A binder for this site on the EspA-like secreted protein from Halodesulfovibrio has to cover a greasy, largely helical surface while accommodating the charged and polar groups around it. The starting point is an 80-residue minibinder with three helices. All structures and binding effects here are computed, and none has been tested experimentally.

Target sequence: MSIQFDKVGGPSGVGGDVVGGKSLSRMFAELQMLASDNAKTKATELMDAIKKRQTDLKDSYIVKNLLKELRPSADYKPVNINTKTFTDSTGKKRLLKDWMKDHGYKVSSSGERADEAAKKTHMNKNIFLGIQKLVGIKTTDVFLTNDDIKAAIPRITTHIESLSTDTQSQMIRLQDFMGQYNNYLQGAHRTTGDGKQTLNAILSR

Starting binder: SSDEEEEELARIMENVKGLSEDELKDIIEFHEDVEEKIEEIEDNYGSGKISLEEYIELMMLAMWQLMDAEKVLRAVAKLQ

Co-folded model of the target and the binder:
């Protein structure tokens, strides 16, 4: 029994499927050929980490582009993003505010922004909050200012760069593991304790 | 006018139906106070009391307050 394992090609682009002729789907199929429960568990953990990073990478591009579209609307007042959605890379509809909070980007409520505006202009906070409510804005609605968007775009760009580097490294690690395990299986008629100990040490890292 | 403006006005008109006379007076006073604030911000910039960056920030906040107060007052006037 043998598992064929194609070499990794050149640098990958976003999405992981285009690099080197080795798709994530093919590696997943080869993973199912592993004979050891411990080896499957470790390889599955690596595969899941790769999938999470690839999803976040694609979603980060989607959000970055959405923020670029929103920036002109934030000229003199905050943009209400409370109900703003996007379709993520898996086809699921997601709230922009939740994605930004989960990734540690600054979001503020309408109430916080109105309070800040009233304090800076020395206007009555409670009346302005009442006006916001009459306009149809709830104090818990989530807002982005132009400055919030300007600050977020470079940070998302850095996050994308970090994810791309990490994803490529994890794919190399998975390919190395599968190659080492396939070599072990091809020599599986050897019963040396040293070979088994070496493989188990690799799998337990 | 656009369909979006008409829909916004209709929503605001529905929201203002429950306003008390006292609440309306407060909103009218707020609108007048924002107009005075805008003049003060202009004067403070012209006299050098605030920087250009401070002027832009305060004017953007005051314009936000002015425009939303005017949306409410316009909706109230339409219902009358």
């Amino acid at each position: 029994m043998s598992i064929q394992f194609d070499k990794v090609g050149g640098p990958s682009g976003v999405g992981g499927d285009v690099v080197g002729g080795k798709s994530l789907s093919r590696m997943f199929a080869e993973l199912q050929m592993l004979a050891s429960d411990n080896a499957k568990t470790k390889a599955t953990e690596l595969m899941d980490a790769i999938k999470k990073r690839q999803t976040d990478l694609k979603d980060s591009y989607i959000v970055k582009n959405l923020l670029k579209e929103l920036r002109p609307s934030a000229d003199y007042k905050p943009v209400n993003i409370n109900t703003k959605t996007f379709t993520d890379s898996t086809g699921k509809k997601r709230l922009l505010k939740d994605w930004m909070k989960d990734h540690g980007y600054k979001v503020s409520s309408s109430g916080e922004r109105a309070d800040e505006a009233a304090k800076k202009t020395h206007m009555n906070k409670n009346i302005f909050l009442g006006i916001q409510k009459l306009v149809g804005i709830k104090t818990t609605d989530v807002f982005l200012t132009n400055d919030d968007i300007k600050a977020a775009i470079p940070r998302i760009t850095t996050h994308i760069e970090s994810l791309s580097t990490d994803t490529q490294s994890q794919m190399i690690r998975l390919q190395d593991f599968m190659g080492q395990y396939n070599n072990y299986l091809q020599g599986a008629h050897r019963t040396t304790g040293d070979g088994k100990q070496t493989l188990n040490a690799i799998l337990s890292r | 006018s656009s369909d979006e403006e008409e829909e916004e006005l209709a929503r605001i008109m529905e929201n203002v139906k429950g306003l008390s006379e006292d609440e309306l007076k407060d909103i009218i006073e707020f609108h007048e106070d924002v107009e005075e604030k805008i003049e003060e911000i202009e004067d403070n910039y012209g006299s050098g009391k605030i920087s250009l960056e401070e002027y832009i920030e305060l004017m953007m906040l005051a314009m936000w307050q002015l425009m939303d107060a005017e949306k409410v007052l316009r909706a109230v006037a339409k219902l009358q």

## Design 1: K37→I

Binder K37, in helix 2, lies against target T121 and hydrogen-bonds to its backbone. The K37→I variant is predicted to be a weaker binder than the starting design. It has no reliable modeled pose, but isoleucine's side chain cannot donate that hydrogen bond, which may explain the loss.

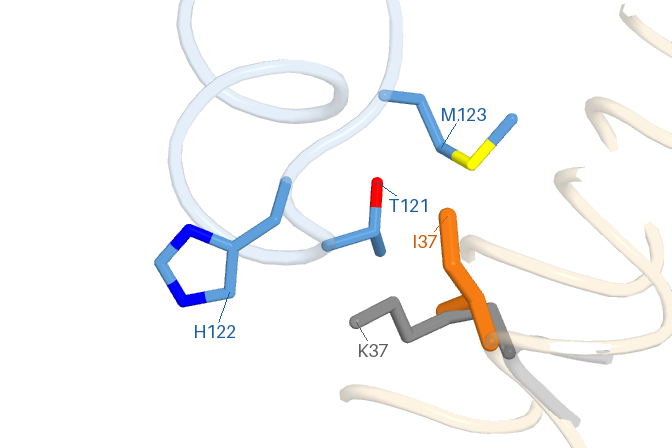
K37→I overlaid on the earlier pose, with the old side chain gray, the new one orange, and target T121, H122 and M123 blue. The close-ups each come from a single predicted structure, whose polar contacts are dashed; the text goes by what most predictions agree on, which may be fewer bonds.

## Design 2: K37→H

Histidine now replaces the same lysine beside target T121. The K37→H form is expected to grip the target less tightly, and its placement is uncertain. Histidine can donate hydrogen bonds, so lysine's reach or charge probably matters too.

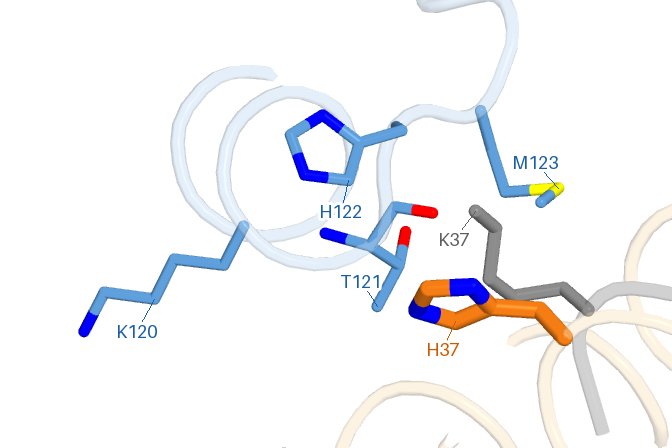
K37→H beside target K120, T121, H122 and M123.

## Design 3: W64→I

Binder W64, in helix 3, touches target K77, P78, R113, A117, F128, Q132 and F143. For W64→I, the computed strength of binding shrinks. No dependable pose emerges; a small branched side chain presumably cannot span the target's helices and loops as the indole does.

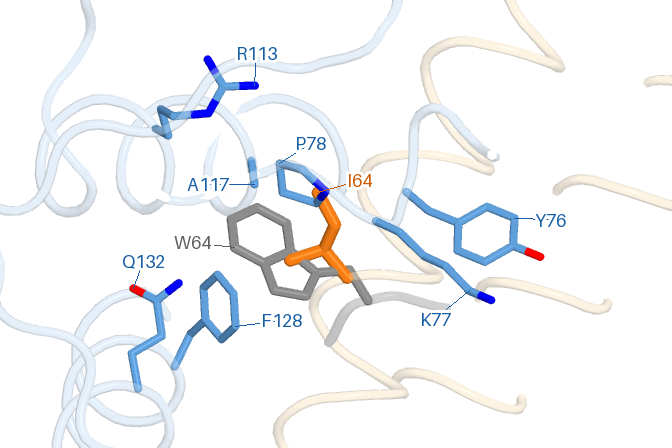
W64→I among target Y76, K77, P78, R113, A117, F128 and Q132.

## Design 4: F30→V

Binder F30, in helix 2, nestles among target M123, I127, F128 and I131. Calculations indicate that F30→V disfavors complex formation. The new contacts are uncertain, but valine probably covers too little of this hydrophobic patch.

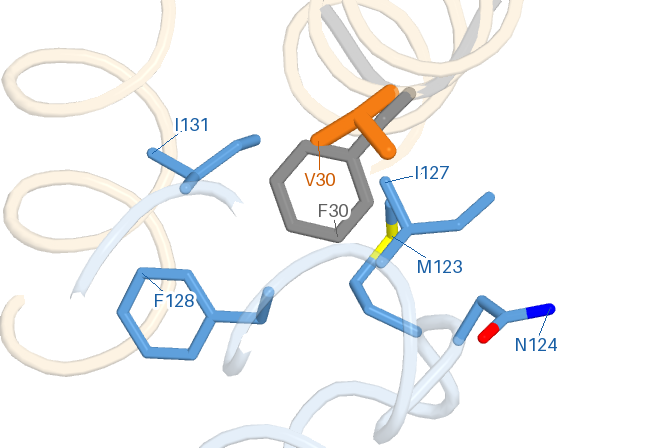
F30→V overlaid on the earlier pose, with target M123, N124, I127, F128 and I131.

## Design 5: N15→L

Binder N15, in helix 1, touches target L134 and hydrogen-bonds to its backbone. The N15→L variant's predicted affinity decreases. It cannot be placed with confidence; extra hydrocarbon seems a poor substitute for the amide's hydrogen bond.

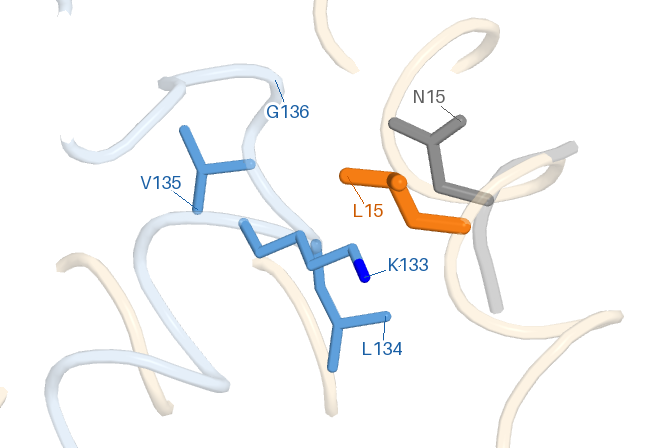
N15→L overlaid on the earlier pose, with target K133, L134, V135 and G136.

## Design 6: Q65→M

Binder Q65, in helix 3, hydrogen-bonds to target T121 and rests against M123 and F128. With Q65→M, the modeled hold on the target tightens greatly, and this replaces the starting design as the running best.

Methionine keeps target M123 and F128 and adds A117 and A118, while binder W64 loses contact with target Q132. The pocket is mostly nonpolar, so a flexible thioether likely fills it without the cost of stripping water from an amide, more than repaying the lost hydrogen bond.

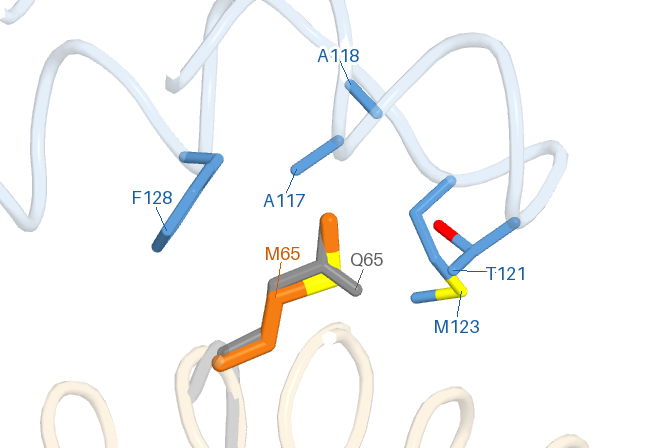
Q65→M among target A117, A118, T121, M123 and F128.

## Design 7: F30→N

Asparagine replaces the binder ring that covers target M123, I127, F128 and I131. The F30→N variant is predicted to be a much weaker binder than the running best. Its pose is unresolved, but a small polar amide is plausibly a bad match for these greasy neighbors.

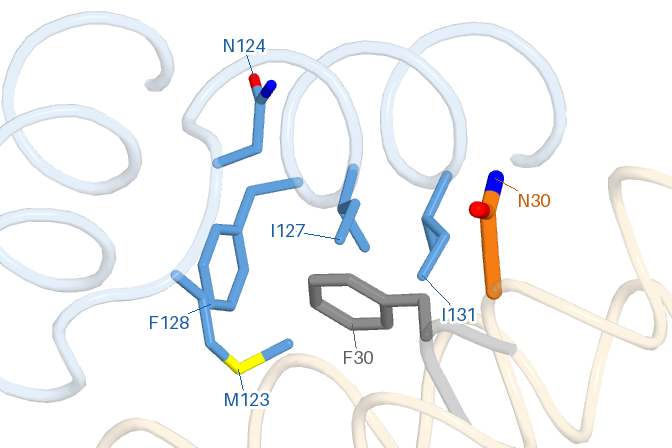
F30→N with target M123, N124, I127, F128 and I131.

## Design 8: M67→I/D68→Y/A69→V

In binder helix 3, M67 touches target Y76, D68 hydrogen-bonds to target Q132 and touches V135, and A69 grazes target I131. The M67→I/D68→Y/A69→V form is expected to grip about as tightly as the running best, and is not carried forward.

I67 meets target Y76 and K77, Y68 meets target F128, Q132 and I137, and V69 settles against target I131. These gains may be offset elsewhere: the Q132 hydrogen bond disappears, binder M65 leaves target A118, and binder E57 approaches the like-charged target E116.

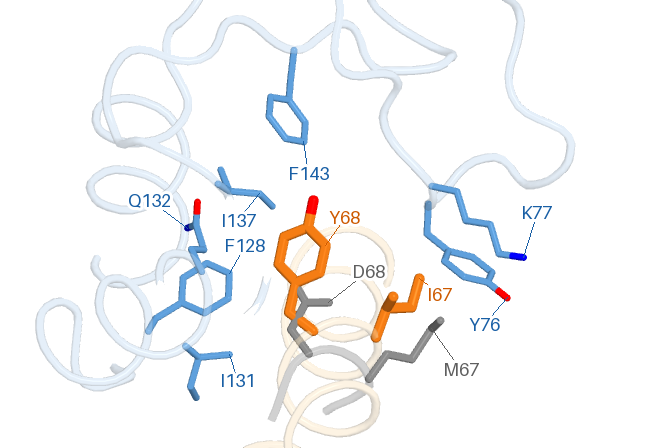
D68→Y and M67→I with target Y76, K77, F128, I131, Q132, I137 and F143.

## Design 9: D26→V

Binder D26, in helix 2, leans on target I127. For D26→V, the computed strength of binding shrinks sharply, with no trustworthy pose. The original contact does not explain this, since valine would ordinarily suit an isoleucine neighbor.

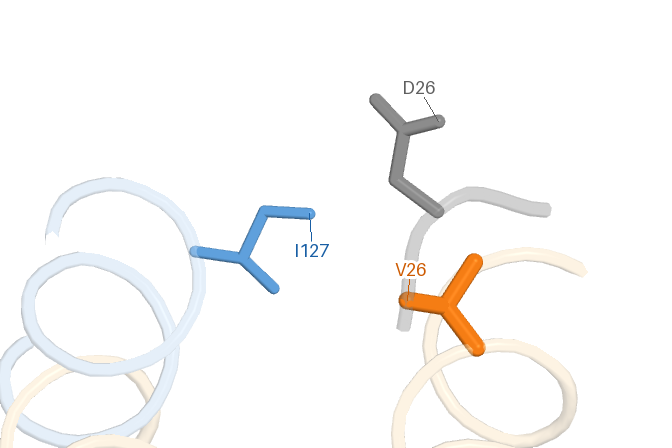
D26→V overlaid on the earlier pose, beside target I127.

## Design 10: F30→W

A larger ring takes binder F30's place against target M123, I127, F128 and I131. Calculations indicate that F30→W disfavors complex formation. Tryptophan retains those partners, touches target N124 and hydrogen-bonds to its backbone, but binder M65 loses target A118. The added bulk may disturb the neighboring fit.

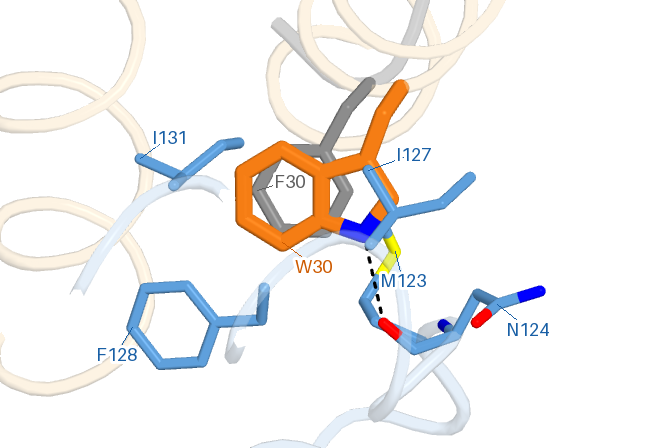
F30→W with target M123, N124, I127, F128 and I131.

## Design 11: V16→S

Binder V16, in helix 1, only brushes target L134. The V16→S variant's predicted affinity decreases steeply, and its binding geometry is unclear. So light a contact hardly accounts for this; valine may instead help hold the binder's own helices together.

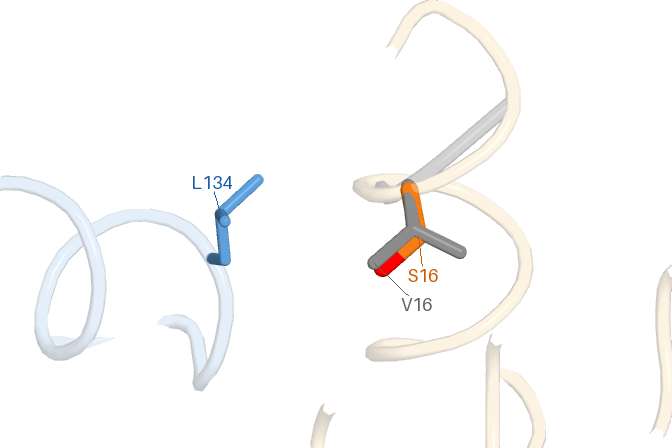
V16→S overlaid on the earlier pose, beside target L134.

## Design 12: F30→I

Isoleucine replaces binder F30 at the patch formed by target M123, I127, F128 and I131. With F30→I, the modeled hold loosens greatly, leaving no convincing pose. Taken with valine, asparagine and tryptophan, this suggests that the site needs phenylalanine's size and flat shape as well as its hydrophobicity.

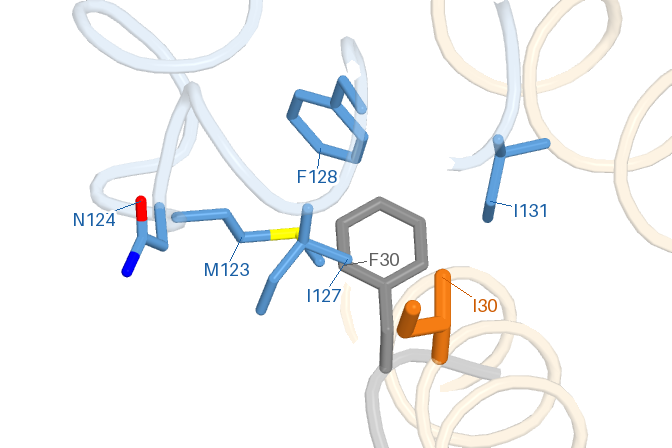
F30→I with target M123, N124, I127, F128 and I131.

## Design 13: E8→D/D33→A/W64→L

Binder E8 in helix 1 skims target V135, D33 in helix 2 touches target M123, and W64 currently contacts target P78, R113, A117 and F128. The E8→D/D33→A/W64→L variant is predicted to be a far weaker binder than the running best.

D8 has no consistent partner, A33 keeps target M123, and L64 keeps only target P78 and F128. Binder V34, L61 and D68 lose their respective links to target M123, T121 and Q132. Removing the indole is a plausible cause, given W64→I, but these changes are not separated.

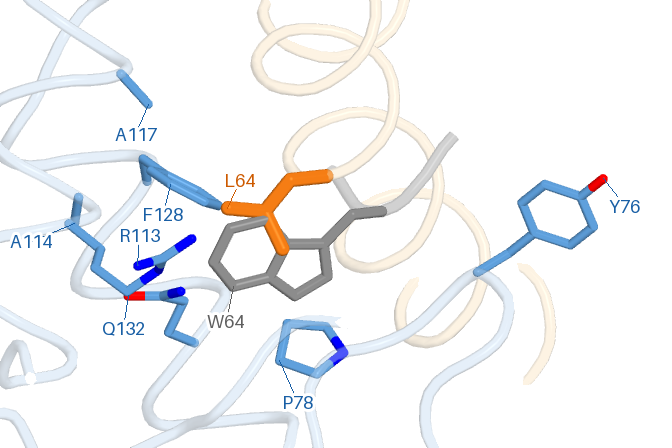
W64→L among target Y76, P78, R113, A114, A117, F128 and Q132.

## Design 14: M67→D

Binder M67 rests on Y76 in a target loop. The M67→D form is expected to grip more tightly, and becomes the running best, retaining M65. Aspartate forms a salt bridge with target K77, which is likely worth more than methionine's contact with the tyrosine.

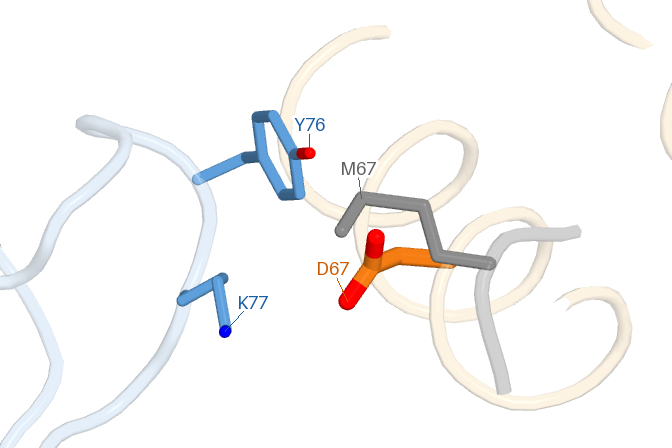
M67→D beside target Y76 and K77.

## Design 15: L58→Q/L61→F/K71→N

In binder helix 3, L58 touches target K120, L61 touches target A117, K120 and T121, and K71 sits near the like-charged target K77. For L58→Q/L61→F/K71→N, the computed strength of binding shrinks drastically, so the changes are dropped. The pose is unreliable. Disrupted leucine packing may outweigh any relief from repulsion, though no single change can be blamed.

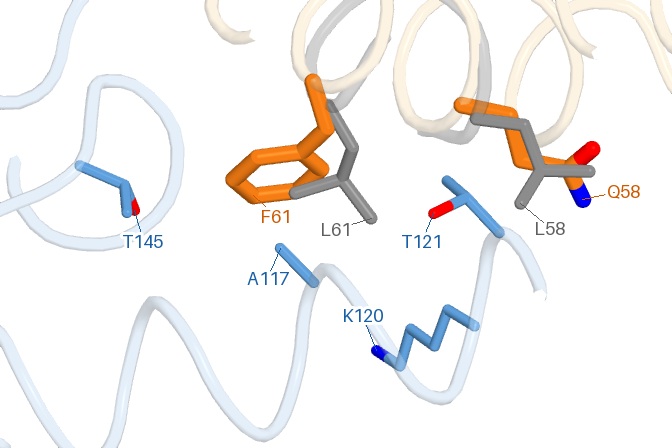
L61→F and L58→Q overlaid on the earlier pose, with target A117, K120, T121 and T145.

## Design 16: I12→T/E57→D/M63→R

Binder I12 in helix 1 touches target V135. In helix 3, E57 lies along target K120 and forms a salt bridge with it, while M63 touches target Y76. The I12→T/E57→D/M63→R variant's predicted affinity increases, making it the running best.

T12 only grazes target L134 and V135, D57 keeps the salt bridge, and R63 stays on target Y76. Binder E8 and K71 now contact target V135, and W64 reaches target K77, while binder M60, L61 and D68 lose target D75, T121 and V135, respectively. The interface may settle more favorably, but the contacts single out no cause.

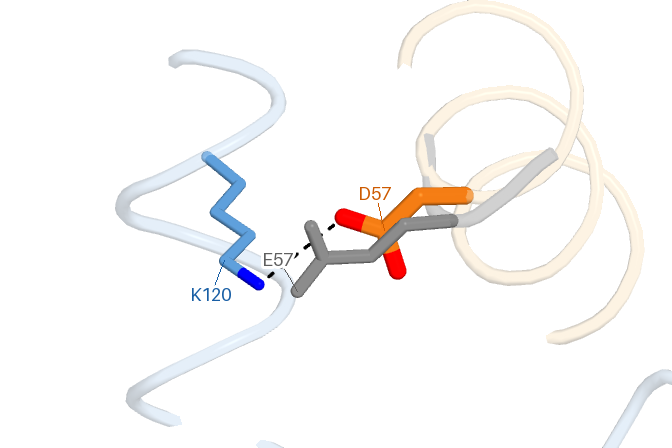
E57→D beside target K120.

## What this target wants

The best design overall carries I12→T/E57→D/M63→R/Q65→M/M67→D. Its interface is modeled with confidence, and it is predicted to bind far better than the start.

Final sequence: SSDEEEEELARTMENVKGLSEDELKDIIEFHEDVEEKIEEIEDNYGSGKISLEEYIDLMMLARWMLDDAEKVLRAVAKLQ

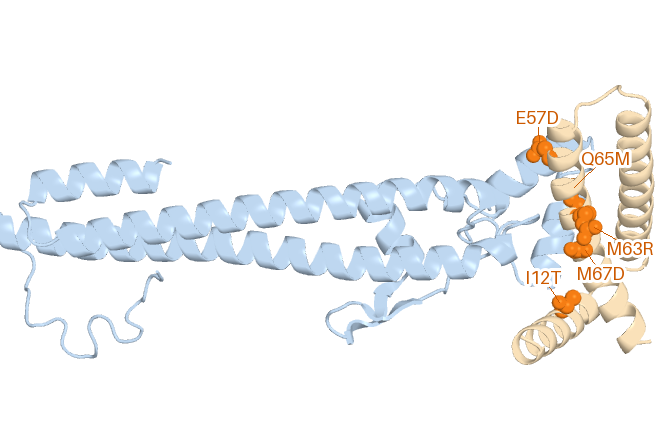
The final complex, with the target pale blue, the binder pale orange, and side chains that differ from the start as orange spheres.

The predictions favor a closely fitted hydrophobic center: phenylalanine at binder position 30, tryptophan at 64 and methionine at 65, all meeting target F128. Around it, they favor backbone hydrogen bonds from binder N15 and K37 to target L134 and T121, and aspartate at 67 opposite target K77. The best design also keeps an acid at 57 and leucines at 58 and 61 beside target K120, though none is tested alone.

They argue against resizing binder F30, shrinking W64, or swapping those hydrogen-bond donors for hydrocarbon. Binder V16 and D26 are also worth keeping, since the one replacement tried at each carries a large predicted cost despite their modest contacts.